# Nanobody mutations at the interface with an ABM domain-containing protein

Target, an ABM domain-containing protein from Chloroflexota: MPIYKTARFQVREDAIEIAKVAIETFVATVKAKEPKTLYYTSWQERDGPSRFLHHFAFEDEVAEQFHRETEWVQEFVSILYPTLVSDGVEFIDYIAVATTQR

Starting nanobody, numbered sequentially along the chain: QVQLVESGGGLVQAGGSLRLSCTASGYTLSDLGLAWYRQAPGKERELVAAISLRGTTAYADSVKGRFTISRDNTKNTVSLQMDSLKPEDTAVYYCNAFYFDLRTYTLESFWGQGTQVTVSS

The two are predicted to dock like this:
């Protein structure tokens, strides 16, 4: 059963470009090395550019566990977390209701 | 359990240099993200520099080009080379080590006691 998650966070204004470069590198690595991560999308708010939403999904719990244990996730975390304001990252799990995706 | 001890602070004239060092005991730093923060009187603690597990660095705009963060996992240390120092760099500097536990979605963070850096004009 697929696992759907979001991660929501806010980056310090003087670190937005650092965070974006790290996100781009991370997402490219996920695309190349995690065939069972169904998608990983990063959105930056248009009117609040320090705020980000990651929306991602795994094929199953085994795929999620693989993702959690990779060296590139820990590398990404070690770059991203110093760039955040003090509120940290909010993770939420979802159940799919409907989608237009084919 | 994890103890971080900073050293290398002190008084220096503007334009001078200092090298801060932070050594860990009770844990190895190789698995941790590492950063230096500073806090001037009456201000919030702010990020100065960070270094990732693989050595990617990030710097606050106010110190970029003047400060260099490095890590030496064999000596269990993180360092901050501070060149071209200015009076506005005066602060207590804190070593920080952290990891994010993805099983529990919690951040574990460890801080040193801080070392004073004073830059006179």

All structures and effects on binding were computed, and none was tested experimentally.

## CDR3 contacts with the target helices

In round 1, the nanobody variant Leu102→Gly + Leu107→Val had higher predicted affinity than the starting design and became the parent for further mutations. Gly102 kept the backbone hydrogen bond to target Arg68 but gave up leucine's packing against Arg68 and Val73, while Val107 still rested on target Tyr81. Smaller side chains may have let CDR3 settle more easily, although neither mutation was tried alone.

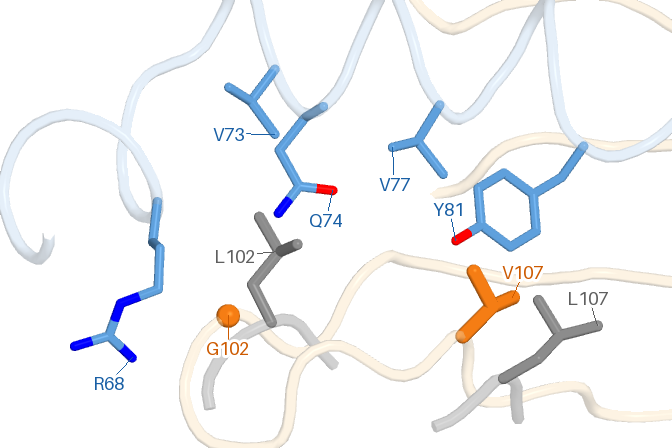
Leu102→Gly + Leu107→Val near target Arg68, Val73 and Tyr81, with old side chains gray, new ones orange and target residues blue. In every panel, a dashed line is a polar contact in that particular model; the text follows the consensus of the predictions, so the two can differ.

In round 2, predicted affinity after Phe98→Gln + Val107→Phe stood below that of the parent. Position 98 shifted from target Ser78 and Pro82 to Tyr81 and Pro82, while position 107 stayed on Tyr81. A polar amide may have suited this nonpolar patch poorly, or Phe107 may have crowded it.

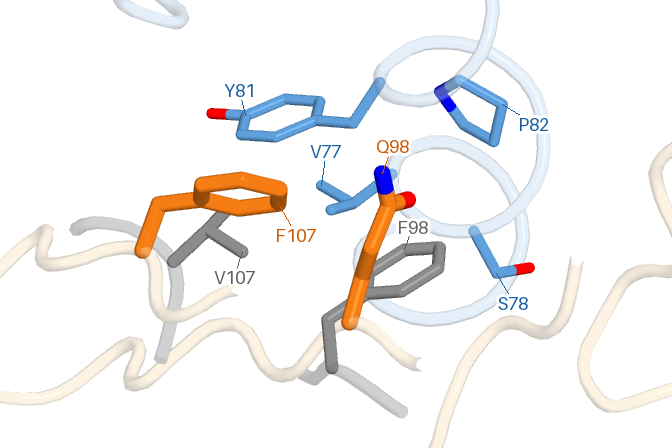
Phe98→Gln + Val107→Phe near target Ser78, Tyr81 and Pro82.

## CDR2 around target Glu75

Relative to the parent, Ser52→Gln + Arg54→Trp made the modeled interaction much weaker in round 3. Ser52 had hydrogen-bonded to target Glu75 and lain against Ser78 and Ile79, while Arg54 had met Glu75 through packing and a backbone hydrogen bond. The variant could not be placed reliably on the target, so its contacts were unknown.

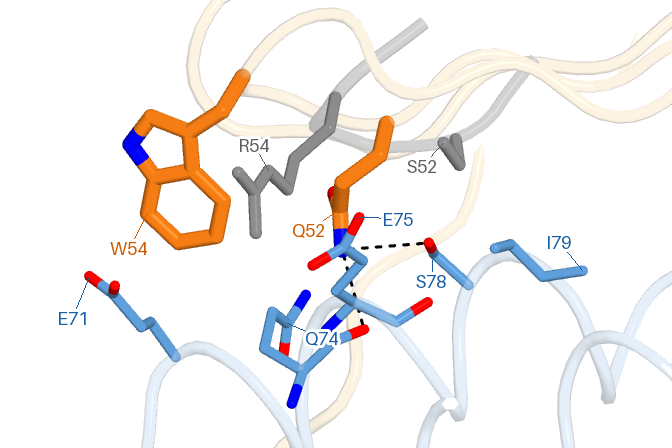
Ser52→Gln + Arg54→Trp near target Glu75, Ser78 and Ile79.

The Leu53→His + Tyr99→Trp variant of round 4 was predicted to lose substantial affinity. His53 lay against target Gln74 and Glu75 but lacked Leu53's backbone hydrogen bonds to Glu75 and Ser78, and binder Arg54 lost its own to Glu75. Position 99 in CDR3 only grazed target Gln74 with either ring. The contact changes centered on CDR2, but a cost from Trp99 could not be excluded.

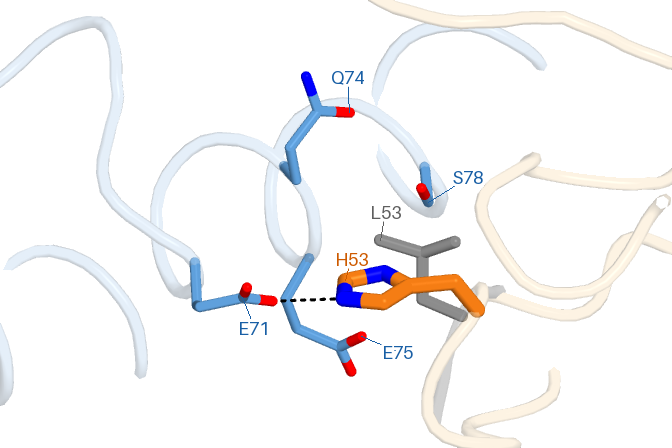
Leu53→His near target Gln74, Glu75 and Ser78.

In round 5, the affinity of the Leu53→Phe variant was estimated to be lower than the parent's. Like histidine, phenylalanine traded both backbone hydrogen bonds for packing against target Gln74 and Glu75, suggesting that an aromatic ring fitted awkwardly beside this helix.

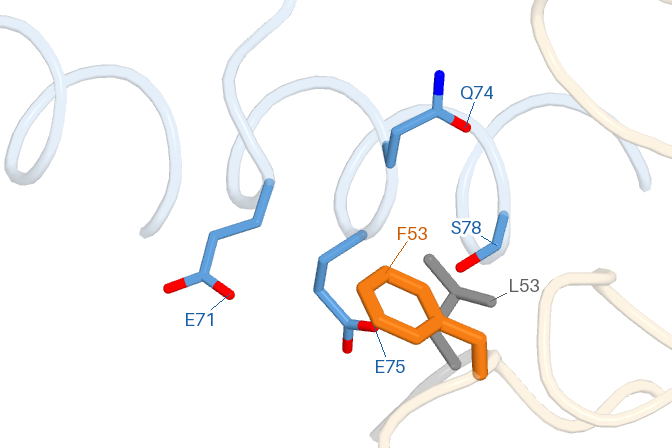
Leu53→Phe near target Gln74, Glu75 and Ser78.

For Arg54→Leu in round 6, predicted affinity was similar to that of the parent, which was retained. Leucine preserved both the packing and the backbone hydrogen bond with target Glu75. Arginine's positive charge therefore seemed dispensable, despite the acidic surface nearby.

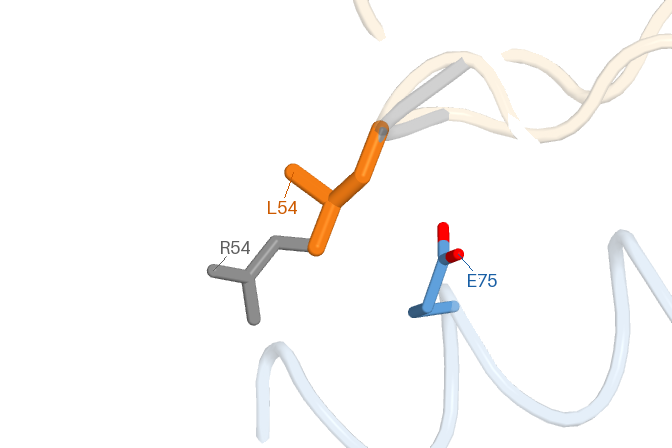
Arg54→Leu beside target Glu75.

In round 7, computed affinity after Leu53→Pro stood level with the parent's, and the mutation was not adopted. Proline, which has no backbone NH to donate, lost both hydrogen bonds and only brushed target Gln74, Glu75 and Ser78. Losing those bonds was thus unlikely to be the whole explanation for the aromatic variants' results.

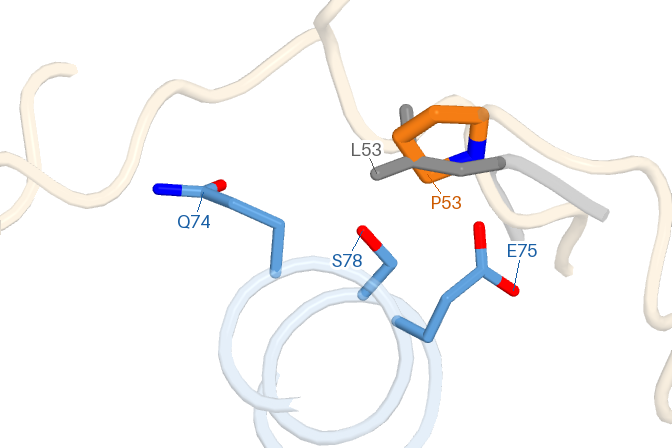
Leu53→Pro near target Gln74, Glu75 and Ser78.

## CDR2 and CDR3 across the helical face

In round 8, Arg54→Tyr + Val107→Leu weakened the predicted interaction relative to the parent. Tyr54 kept the contacts with target Glu75 and also reached Glu71, while Leu107 remained against target Tyr81. The contacts did not account for the decline.

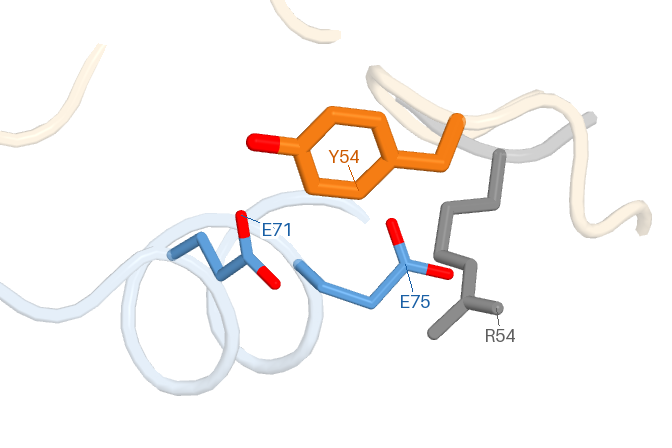
Arg54→Tyr beside target Glu71 and Glu75.

The Ser52→Leu + Phe98→Ile variant of round 9 lost much of its predicted affinity and yielded no dependable binding geometry. Leucine could not reproduce serine's side-chain hydrogen bond to target Glu75, and isoleucine replaced a ring that had rested on target Ser78 and Pro82. Either change could have contributed.

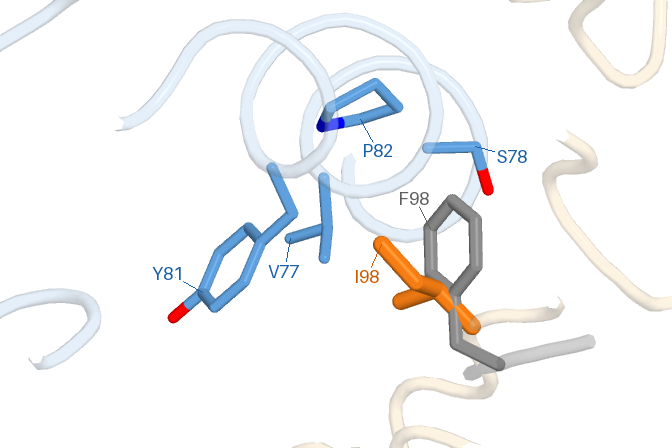
Phe98→Ile near target Ser78, Tyr81 and Pro82.

In round 10, the affinity of Gly102→Arg + Val107→Leu was estimated to be lower than the parent's. Arg102 added hydrogen bonds to target Gln74 and the backbones of Arg68 and Thr70, along with packing against Arg68, Glu69 and Gln74. Leu107 still met target Tyr81. Immobilizing and desolvating arginine may have offset its new contacts, but Leu107, shared with round 8, was also a plausible cause.

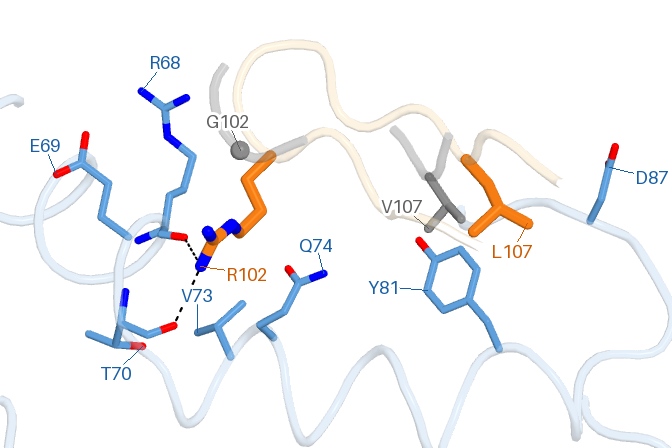
Gly102→Arg + Val107→Leu near target Arg68, Thr70, Gln74 and Tyr81.

In round 11, Ser52→Arg made the modeled interaction far weaker than the parent's, and no credible complex emerged. Replacing this serine was therefore sufficient for a large predicted loss. Together with the glutamine and leucine variants, this suggested little spare room among target Glu75, Ser78 and Ile79.

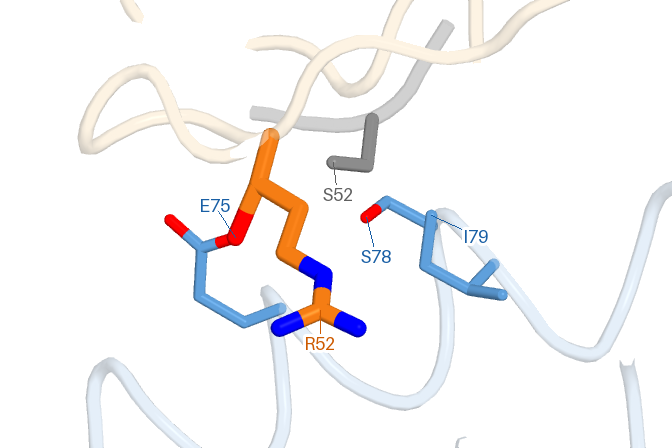
Ser52→Arg near target Glu75, Ser78 and Ile79.

The Leu53→Pro + Phe98→Leu variant of round 12 gained predicted affinity and became the parent. Pro53 again made only glancing contact. Leu98 leaned on target Tyr81 instead of Ser78 and Pro82, and binder framework residue Tyr37 now packed against Pro82. Because proline alone had been neutral, the gain probably came from Leu98, alone or with Pro53, perhaps because a smaller hydrophobic side chain let the framework approach.

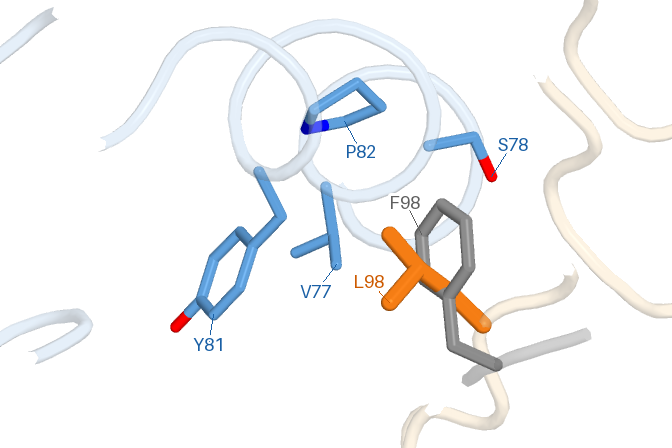
Phe98→Leu near target Ser78, Tyr81 and Pro82.

## The surface around target Ile79 and Pro82

In round 13, predicted affinity after Ala50→His + Leu98→Met fell below that of the new parent. His50 in CDR2 kept alanine's contact with target Pro82 and added Ile79, while Met98 spread from target Tyr81 onto Ser78 and Pro82. Binder Tyr37 lost its packing against Pro82, possibly displaced by the longer side chains.

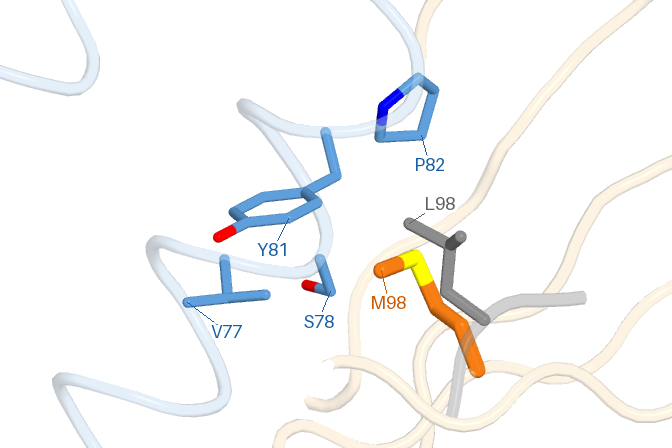
Leu98→Met near target Ser78, Tyr81 and Pro82.

The Ser52→Tyr + Pro53→Ile variant of round 14 showed a large loss of predicted affinity, and its placement on the target was uncertain. Pro53 had made little contact, whereas Ser52 had hydrogen-bonded to target Glu75 and touched Ile79. Crowding at position 52 was again a likely explanation, although Ile53 was not assessed separately.

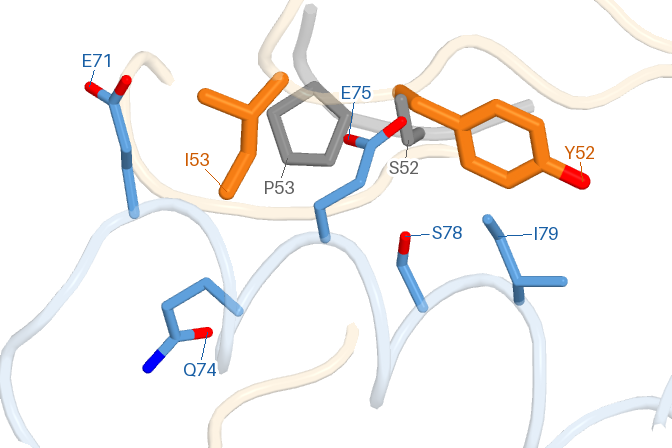
Ser52→Tyr + Pro53→Ile near target Gln74, Glu75 and Ile79.

In round 15, the affinity of Leu32→Asn + Ala50→Gly was estimated to be far below the parent's. Position 32 in CDR1 only skimmed target Ser78 before and after, but both Gly50 and binder Tyr37 ceased to pack against target Pro82. Removing alanine's methyl group may have loosened this patch, or polar Asn32 may have unsettled CDR1.

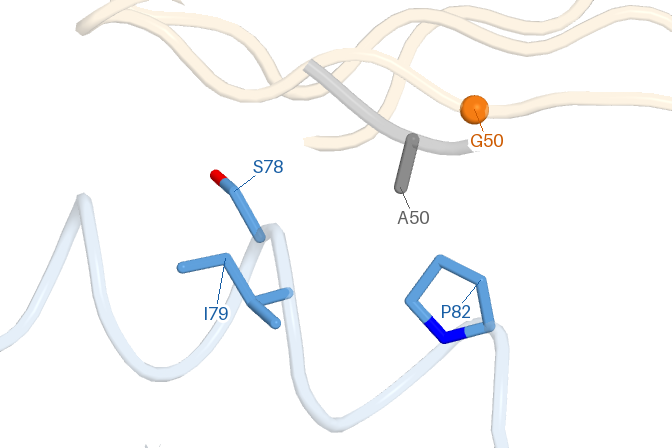
Ala50→Gly near target Ile79 and Pro82.

## CDR3 beside target Arg68

For Tyr105→Trp in round 16, predicted affinity was higher than the parent's, and the mutation was carried forward. Tyrosine had contacted target Lys5, Arg68 and Phe91. Tryptophan left Lys5, kept the other two, reached target Val73 and Val77, and hydrogen-bonded to Tyr81. The larger indole appeared to fill this mostly hydrophobic site more completely while offering an NH donor.

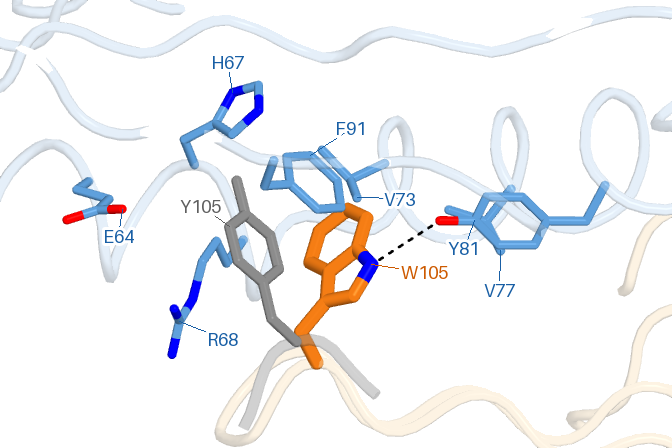
Tyr105→Trp near target Arg68, Val73, Val77, Tyr81 and Phe91.

In round 17, computed affinity after Thr104→Gln stood level with the parent's, and threonine was retained. Both residues made only marginal contact with target Arg68, consistent with a position at the edge of the interface.

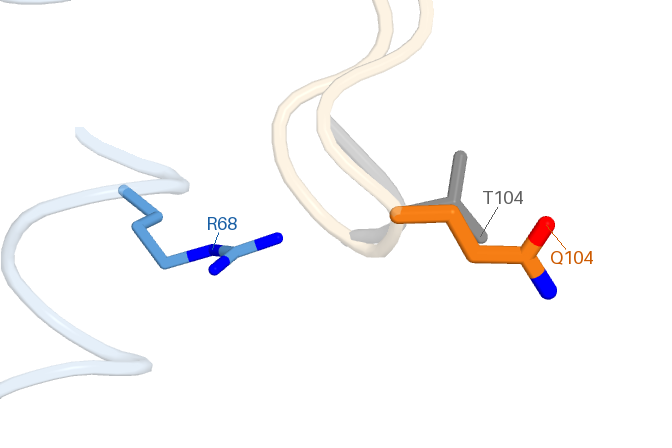
Thr104→Gln beside target Arg68.

## CDR1 and CDR2 along target Glu71 to Ser78

Relative to the parent, Gly33→His + Arg54→Asn made the predicted interaction much weaker in round 18, leaving no trustworthy model of the complex. Gly33 had lain just within reach of target Ser78, and Arg54 had formed a salt bridge with target Glu71 besides contacting Glu75. Since an earlier parent had tolerated Leu54, bulk at position 33 was a plausible cause, but the mutations were not separated.

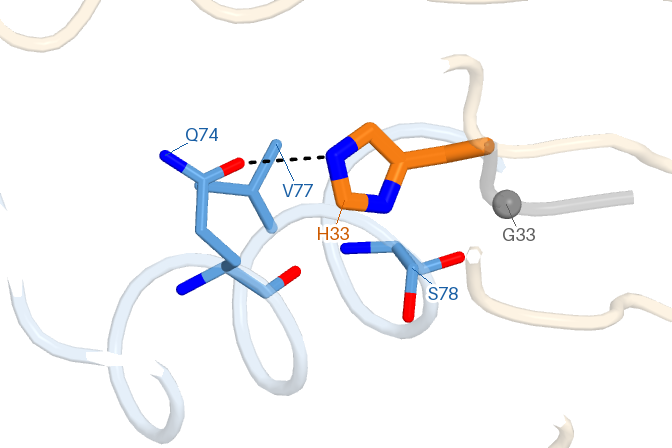
Gly33→His near target Gln74, Val77 and Ser78.

## The complete interface

The best design came from round 16 and was predicted to bind far better than the starting nanobody. It carried Leu53→Pro + Phe98→Leu + Leu102→Gly + Tyr105→Trp + Leu107→Val.

Its sequence was: QVQLVESGGGLVQAGGSLRLSCTASGYTLSDLGLAWYRQAPGKERELVAAISPRGTTAYADSVKGRFTISRDNTKNTVSLQMDSLKPEDTAVYYCNALYFDGRTWTVESFWGQGTQVTVSS

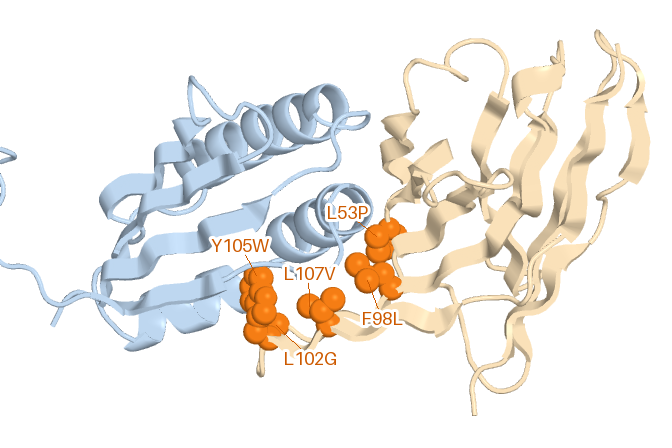
The final complex, with the target pale blue, the binder pale orange and side chains that differ from the start shown as orange spheres.

The predictions favored a binder that covered target Val73, Val77, Tyr81 and Phe91 with hydrophobic CDR3 side chains of suitable size: tryptophan at 105, leucine at 98 and the unchanged Phe100. They also favored the compact pair of Gly102 and Val107, with backbone hydrogen bonds linking binder positions 102 and 103 to target Arg68. Small, polar Ser52 anchored CDR2 at target Glu75, while binder Ala50, Tyr37 and Leu47 surrounded target Pro82. Proline at 53, leucine at 54 and glutamine at 104 were tolerated.

The predictions most clearly disfavored larger residues at binder position 52 and aromatic rings at 53. Paired mutations also cautioned, less conclusively, against replacing Ala50, enlarging Gly33, Gly102 or Val107, and placing polar residues at 32 or 98. Extra contacts often accompanied lower predicted affinity, so fit at each site appeared to matter more than reaching additional target residues.